Designing a minibinder for a KTSC domain-containing protein

The target is a KTSC domain-containing protein from a Poribacteria bacterium, and the sequence used here may be just one domain of it.

Target sequence: MPVKIKGSEYSTVAERLNSVHNDHDYISITTEIVDETQEYITIKANVSIHNDNFEQIYSGHAREYFEFRNRDSVNFAFALENAETSAIGRALASAGYGGKKFASAEEMSRIEAKTKARESQISHSSAPLLKVVEDARQQADISVEQLKQRSQNLFGTDDIRALSGIQLKRIASEISNGKN

Starting minibinder, 67 residues: EKLFDYPDDYPKNRTGYTKYIFARNGKLFVRRIFLVEDRGRDRNVYRYYIYDFKTKELTKVESFLNY

Predicted complex (target, then binder):
């Protein structure tokens, strides 16, 4: 099949992220080092895509070896950043943003069906977690405006009701710990 | 293929690393968190950047509050 929808043969991870941003309400990404030795690092990426208060999470892992198996500051930065890009790219591929522009109607139908099945498995209610966040806010003696500012800084939205269950747990924990 | 070319060096005493990215208004907002050991105590060092999808430029910023 000719590649017609996006008009390119291959797209970069940055271009794929722009496509997700244009197609969905919100996107957020976390990366972390999950294994680090003197010879290599392994990065896990989680890509979270939000639509209509539903969250879908896709994961990817990548490992990069240091040049000459030598972990100096230059080799570390190079390996980390390459592993991050690769891990994000693999998570995006799982979400249907794999960079290859050739996709059949049958593949897209299977992707849509898989996405809907995942959505039906994701919790649809955040009301208990919203109360946990509000209780944490009151215990920490911070204003509603400060909570919204924290949410804007952490997740890119000041709308607490739009946060996912994972995001709600995280902001409640950060408020309760007082580490910032 | 690196996603970004960051303009700054890694902290010397880094013991942990996480990154958070979100998209809004045609931009990626990037927060890097380095866990740094300083005299037996752990502390966070935060670095913030904004990437513009249109210009393809990464800019280091002090915070996300003005964007």
């Amino acid at each position: 099949m000719p590649v017609k929808i996006k008009g390119s043969e291959y797209s970069t991870v940055a271009e794929r992220l722009n496509s997700v941003h244009n197609d969905h309400d919100y996107i957020s990404i976390t990366t972390e080092i999950v294994d680090e030795t003197q010879e290599y690092i392994t990065i896990k990426a989680n890509v979270s895509i939000h639509n209509d208060n539903f969250e879908q999470i896709y994961s990817g892992h990548a490992r990069e070896y240091f040049e000459f198996r030598n972990r100096d500051s230059v080799n570390f930065a190079f390996a980390l950043e390459n592993a991050e890009t690769s891990a994000i790219g693999r998570a995006l591929a799982s979400a249907g943003y794999g960079g290859k522009k050739f996709a059949s109607a049958e593949e897209m139908s299977r992707i849509e069906a898989k996405t809907k099945a995942r959505e039906s498995q994701i919790s649809h209610s955040s009301a208990p977690l919203l109360k946990v966040v509000e209780d944490a806010r009151q215990q920490a003696d911070i204003s509603v405006e400060q909570l919204k500012q924290r949410s804007q800084n952490l997740f890119g939205t000041d709308d607490i009701r739009a946060l996912s269950g994972i995001q709600l747990k995280r902001i409640a924990s950060e408020i309760s710990n007082g580490k910032n | 293929e690196k996603l970004f070319d960051y303009p700054d060096d890694y902290p010397k005493n880094r013991t942990g690393y996480t990154k958070y990215i979100f998209a809004r208004n045609g931009k990626l907002f990037v927060r890097r968190i380095f866990l740094v050991e300083d005299r037996g105590r752990d502390r966070n060092v935060y670095r913030y950047y904004i990437y513009d999808f249109k210009t393809k430029e990464l800019t280091k910023v002090e915070s996300f509050l003005n964007y």

The site combines a target strand, Y26 to I33, with helical surfaces around V13 to H21 and F76 to I88. The binder's first strand pairs with that strand through backbone hydrogen bonds, while its loops reach the helices. All structures and effects on binding here come from computation, not from experiment. Each trial edits the binder and is compared with the running best, initially the starting design.

Q: Binder R14, in a loop, forms a salt bridge with target E36 and rests against F76, close to the positive R71. What does R14→M do?

A: It gives a predicted loss. Methionine still touches target F76, but the salt bridge goes, as does binder Y10's contact with F76. These losses may outweigh any relief from charge repulsion.

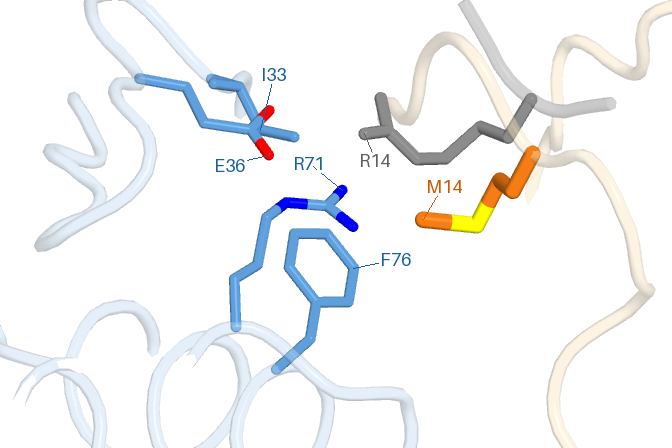
R14→M, with the old side chain in gray, the new one in orange and target I33, E36, R71 and F76 in blue. Here and below, any dashes link polar atoms that lie close in one sampled model; only those that persist from model to model count as bonds in the text.

Q: On the first strand, binder A23 lies against target H21 and pairs its backbone with I27. How does A23→R fare?

A: The design is far less likely to bind, by the model, and no reliable binding arrangement emerges. Arginine may be too large to let the strands pair here.

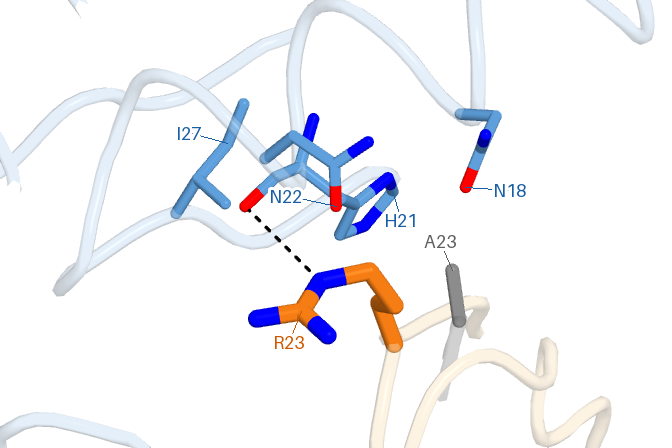
A23→R beside target N18, H21, N22 and I27.

Q: Binder loop residue L3 touches target V13, A14 and L17, while binder Y10 meets target F76, A77 and L80 and hydrogen-bonds to E81. What if L3→E and Y10→L are combined with R14→L, at the bridge to target E36?

A: Predicted affinity is much lower. The binder shifts, both leucines give up polar bonds, and the new glutamate loses target A14 and L17 while lying near the negative E84. A charge on this hydrophobic patch is probably costly, though its share is not isolated.

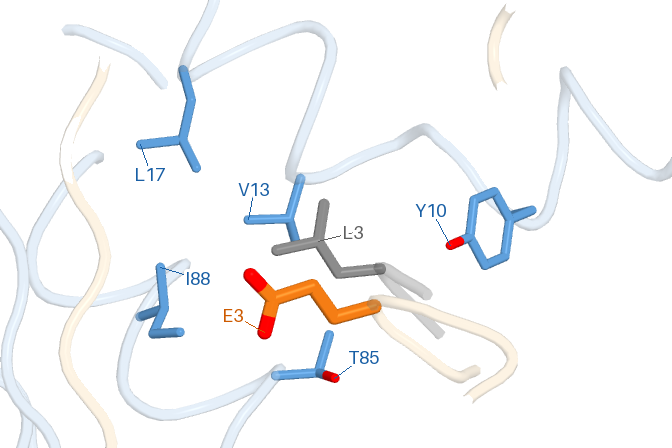
L3→E near target V13, L17, T85 and I88, with the old binder overlaid on the new pose.

Q: The backbone of binder E1 bonds to target T85, binder F4 grazes target E81, and binder F22 rests on target S28. What comes of E1→R, F4→V and F22→K?

A: A large predicted loss follows, and the binder cannot be placed with confidence. Removing two aromatic rings or adding positive charge could be responsible.

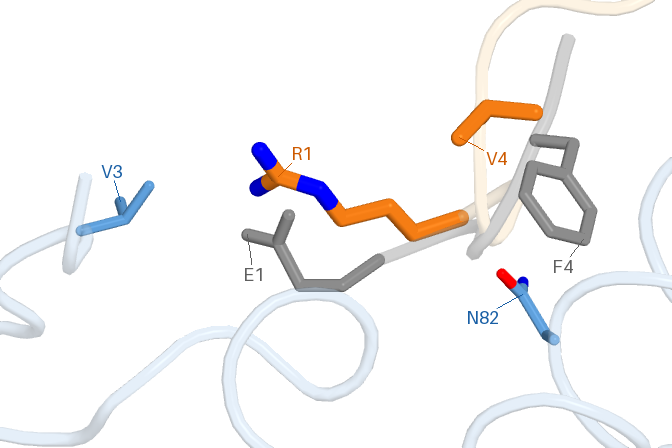
E1→R and F4→V with target V3 and N82.

Q: Binder Y51, on the third strand, only brushes target A14. What happens with Y51→L?

A: Predicted affinity falls sharply. Leucine makes no lasting target contact, and binder Y6 loses touch with target E81. The contacts hardly explain so large an effect; perhaps the ring supports the binder's fold.

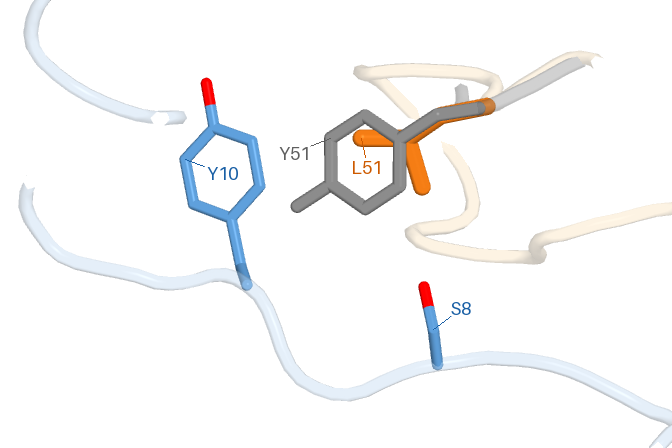
Y51→L near target S8 and Y10, with the old binder overlaid on the new pose.

Q: Binder K27, on the second strand, has no consistent partner on the target. What does K27→D do?

A: By the model, binding is much less likely, with no dependable pose. No lost contact accounts for this, although reversing the charge might disturb the binder itself.

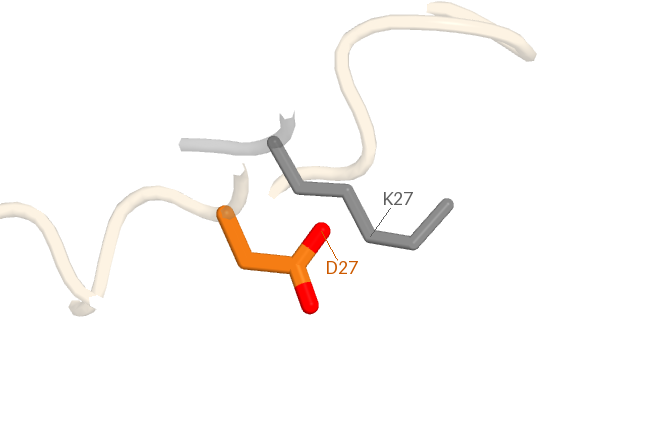
K27→D, with no target residue near enough to draw.

Q: On the first strand, binder K19 pairs its backbone with target T31 and lies against E84 in a salt bridge. How does K19→A fare?

A: It brings a large predicted gain and becomes the running best. Alanine keeps only the backbone bond. Fitting a long side chain here probably costs more than the salt bridge returns.

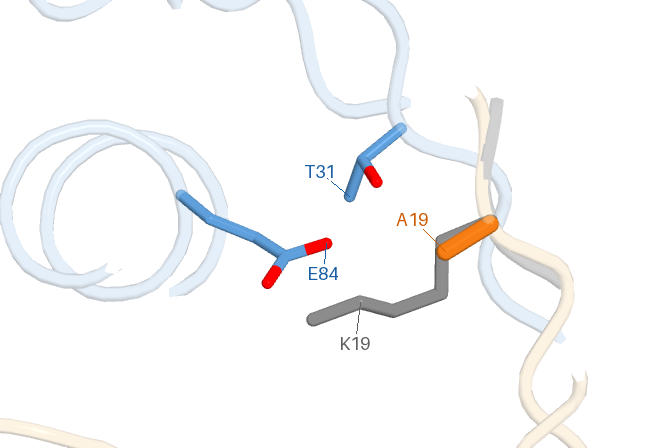
K19→A beside target T31 and E84.

Q: Binder K2 and R14 form salt bridges with target E81 and E36 respectively, and binder F22 touches target S28. What follows from K2→E, R14→Y and F22→D?

A: Predicted affinity is lower. The aspartate bonds to target S28 and R170, and the tyrosine meets target I33 and F76, but the glutamate puts a like charge beside target E81. That repulsion and the lost bridges may outweigh the additions.

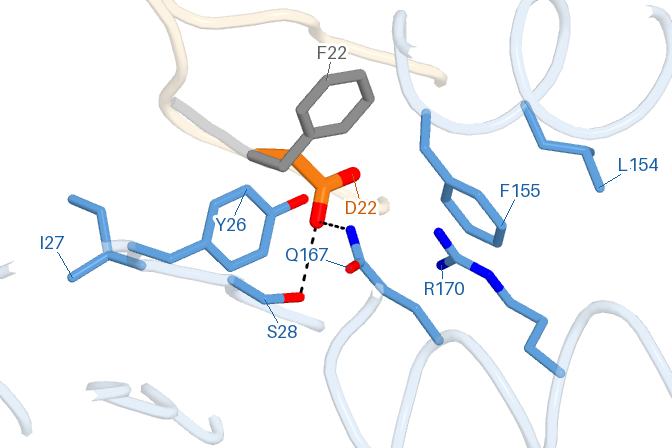
F22→D near target Y26, S28 and R170, with the old binder overlaid on the new pose.

Q: Binder T18 touches target E32, binder A19 pairs with target T31, and binder R32 skims target L80 and E81. What about T18→R, A19→L and R32→Q?

A: Together they give a predicted loss. The pose shifts, with arginine still on target E32, glutamine out of contact, and leucine against target T31 and E84. Renewed bulk at position 19 is one possible cause.

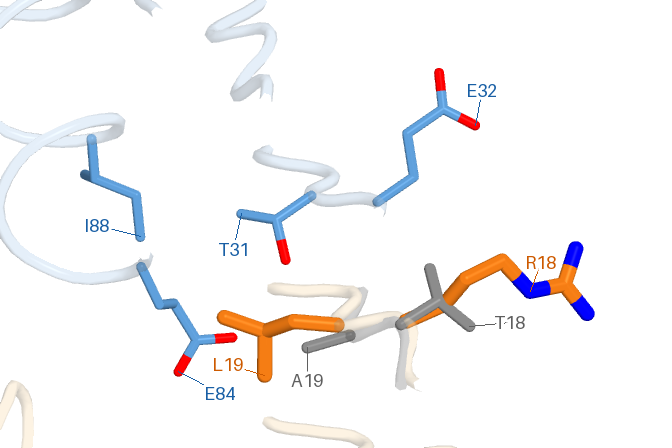
A19→L and T18→R near target T31, E32 and E84, with the old binder overlaid on the new pose.

Q: Binder Y20, on the first strand, leans on target T30. What does Y20→H do?

A: Predicted affinity is about the same, and tyrosine stays. Histidine also touches target T30, suggesting that either ring can supply this contact.

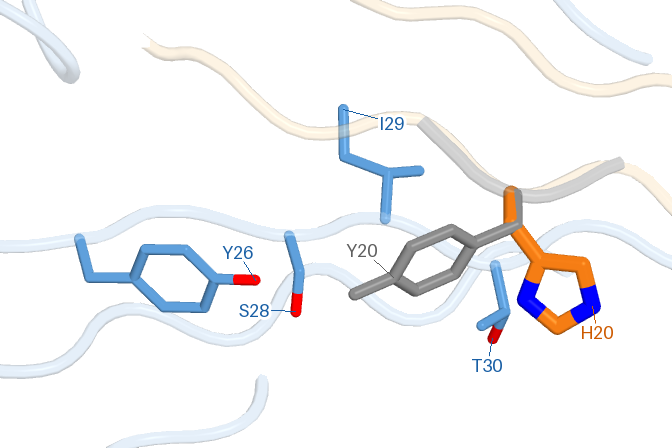
Y20→H beside target Y26, S28, I29 and T30.

Q: Around the turn after the first strand, binder R24 and K27 graze target H21, and the backbone of binder G26 bonds to it. How do R24→T, G26→T and K27→H fare?

A: The result is a large predicted loss. The pose shifts, binder N25 takes over the bond to target H21, and binder F53 leaves target L17 and H21. The turn may need glycine's flexibility, but that edit is not tested alone.

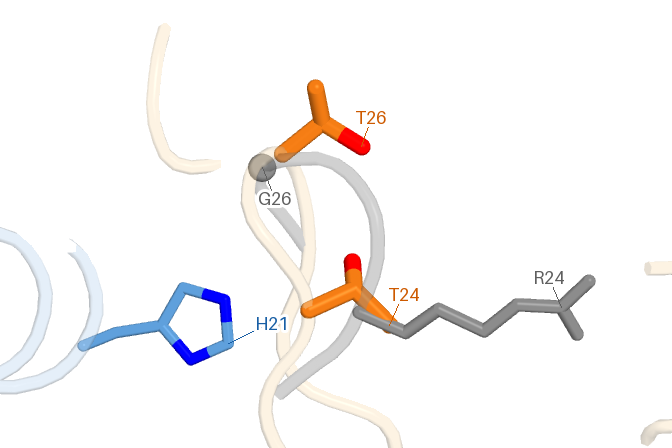
R24→T and G26→T near target H21, with the old binder overlaid on the new pose.

Q: Binder K2 and R14 bridge to target E81 and E36, and binder T18 lies against target E32. What comes of K2→P, R14→M and T18→K?

A: Predicted affinity is higher, and all three join K19→A in the running best. In a shifted pose, proline touches target E81 and N82, methionine F76, and lysine E32. Proline may stiffen its loop, and lysine may suit its acidic neighbor. None can be credited separately, and R14→M alone was unfavorable in the starting design.

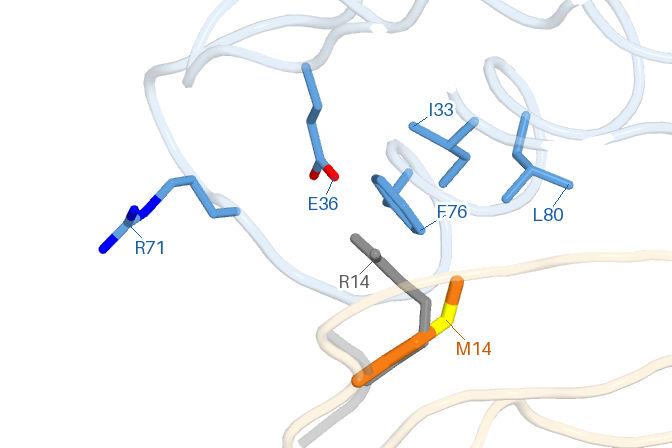
R14→M among target I33, E36, R71, F76 and L80.

Q: Binder A19 still makes just its backbone bond to target T31. What does A19→L do by itself?

A: The design is far less likely to bind, by the model. Leucine presses against target T31 and E84, the pose moves, and binder L3 loses its packing with target A14, L17 and T85. As with lysine, the likely trouble is lack of room.

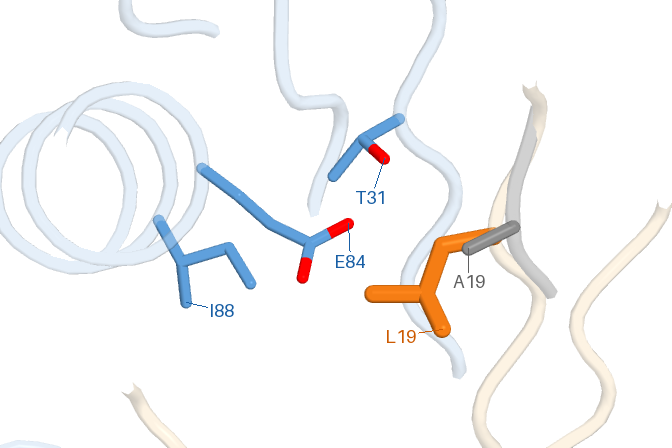
A19→L beside target T31, E84 and I88.

Q: Binder Y10 touches target F76 and A77 and bonds to E81. Binder Y20 now bonds to target Y26 and covers S28 and T30, while binder R24 brushes target H21. What about Y10→D, Y20→L and R24→M?

A: They produce a predicted loss. The binder shifts, aspartate retains only target A77, leucine and methionine make glancing contacts, and binder R32 loses a salt bridge with target E81. Losing the tyrosines' packing and hydrogen bonds is a plausible cause.

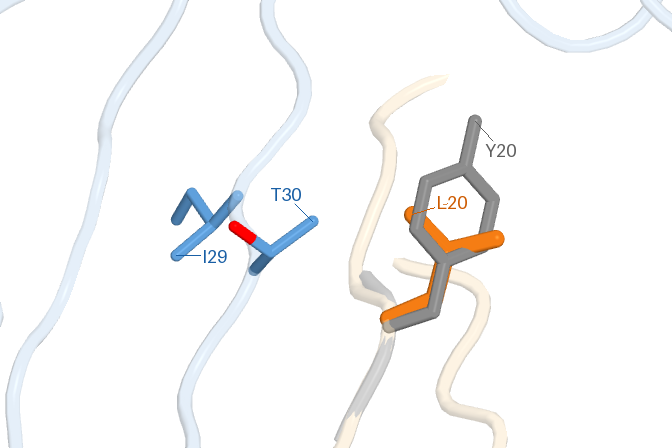
Y20→L near target I29 and T30, with the old binder overlaid on the new pose.

Q: Binder A23, R24 and G26 all adjoin target H21, and A23 also pairs with target I27. What happens with A23→D, R24→N and G26→N?

A: Predicted affinity is much lower, and the model finds no trustworthy pose. Crowding at position 23 or a strained turn would fit the earlier trials, but the two cannot be separated here.

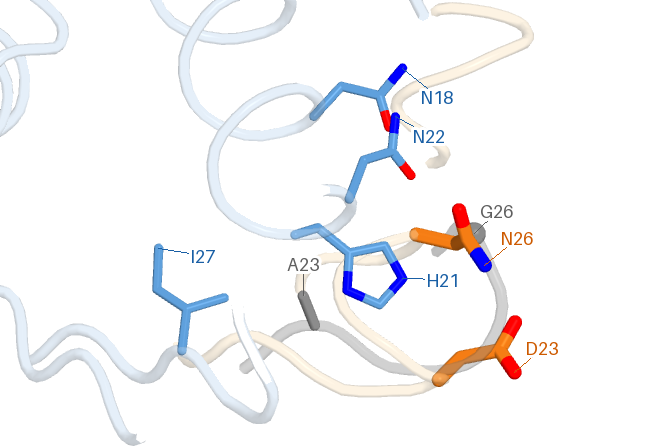
A23→D and G26→N near target N18, H21, N22 and I27, with the variant overlaid on the earlier pose.

Q: From the second strand, binder R32 forms a salt bridge with target E81. How does R32→V fare?

A: There is little predicted change, so arginine stays. Valine has no steady contact and binder L3 and Y20 lose some packing, but binder K18 gains a bridge to target E32 and binder A23 meets target I27. These changes may roughly cancel.

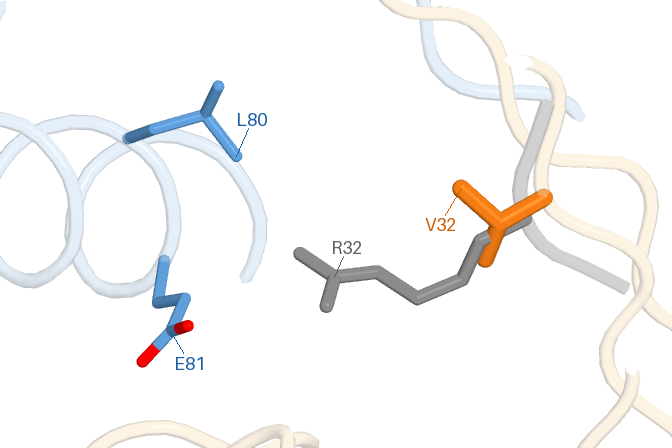
R32→V beside target L80 and E81.

Q: Binder N25, in the turn, lightly touches target H21. What does N25→H do?

A: Binding is about as likely as before, by the model, and the edit is not kept. Although the pose shifts, histidine also just grazes target H21, so this side chain probably contributes little.

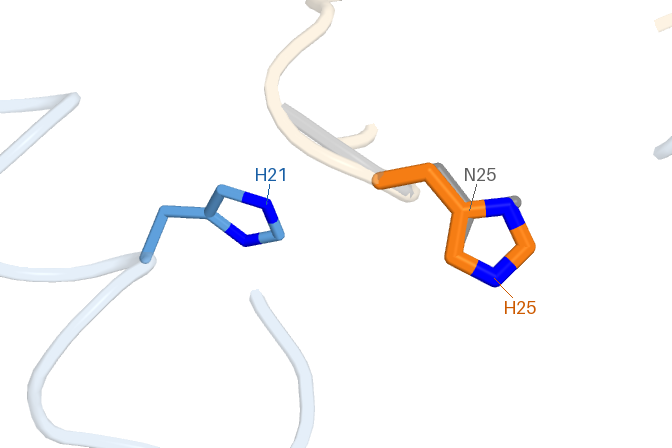
N25→H near target H21, with the old binder overlaid on the new pose.

Q: Binder P2 touches target E81 and N82, binder A19 pairs with target T31, and binder Y20 meets target Y26, S28 and T30. What follows from P2→K, A19→R and Y20→H?

A: The predicted loss is large. In a shifted pose, lysine keeps only target E81 and histidine only T30, while arginine forms a salt bridge with target E84. Crowding at position 19 again seems likely, though the other edits may contribute.

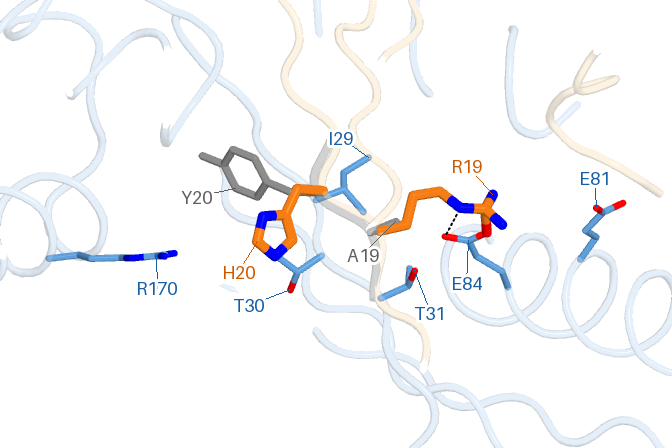
A19→R and Y20→H near target T30, T31 and E84, with the old binder overlaid on the new pose.

The best design overall carries K2→P, R14→M, T18→K and K19→A. It has a confidently modelled interface and a large predicted gain over the start.

Final sequence: EPLFDYPDDYPKNMTGYKAYIFARNGKLFVRRIFLVEDRGRDRNVYRYYIYDFKTKELTKVESFLNY

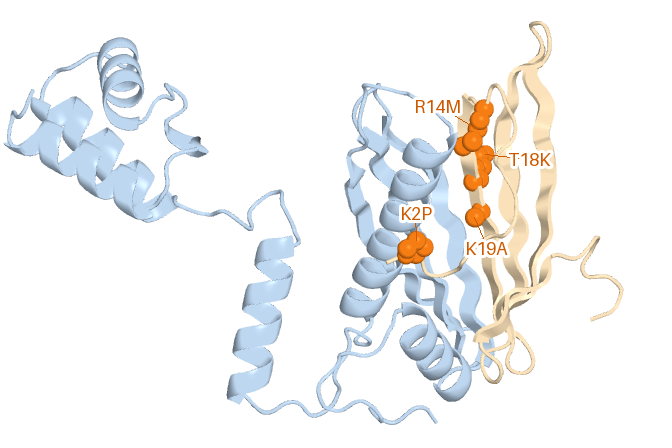
The final complex, with the target in pale blue, the binder in pale orange and the side chains that differ from the start as orange spheres.

The predictions favor a binder strand whose positions 17, 19, 21 and 23 pair with the backbone of target I33, T31, I29 and I27. They prefer small alanines at 19 and 23, even at the price of a salt bridge to target E84. A ring at binder position 20 covers target T30.

Around that strand, the favored design sets hydrophobic side chains against the helices: binder L3, Y51 and F53 on the target patch from V13 to H21, and binder Y10, M14 and Y17 around target F76 and L80. Binder Y10 and Y17 also hydrogen-bond to target E81 and E84. Binder P2, M14 and K18 are supported only as a set, while positions 25 and 32 tolerate the single edits tried.

The predictions argue against long side chains at binder positions 19 and 23, aspartate at 27 and leucine at 51. Less certainly, because the evidence comes from combined edits, they also disfavor acids at 2 and 3 and the loss of binder Y10 or G26.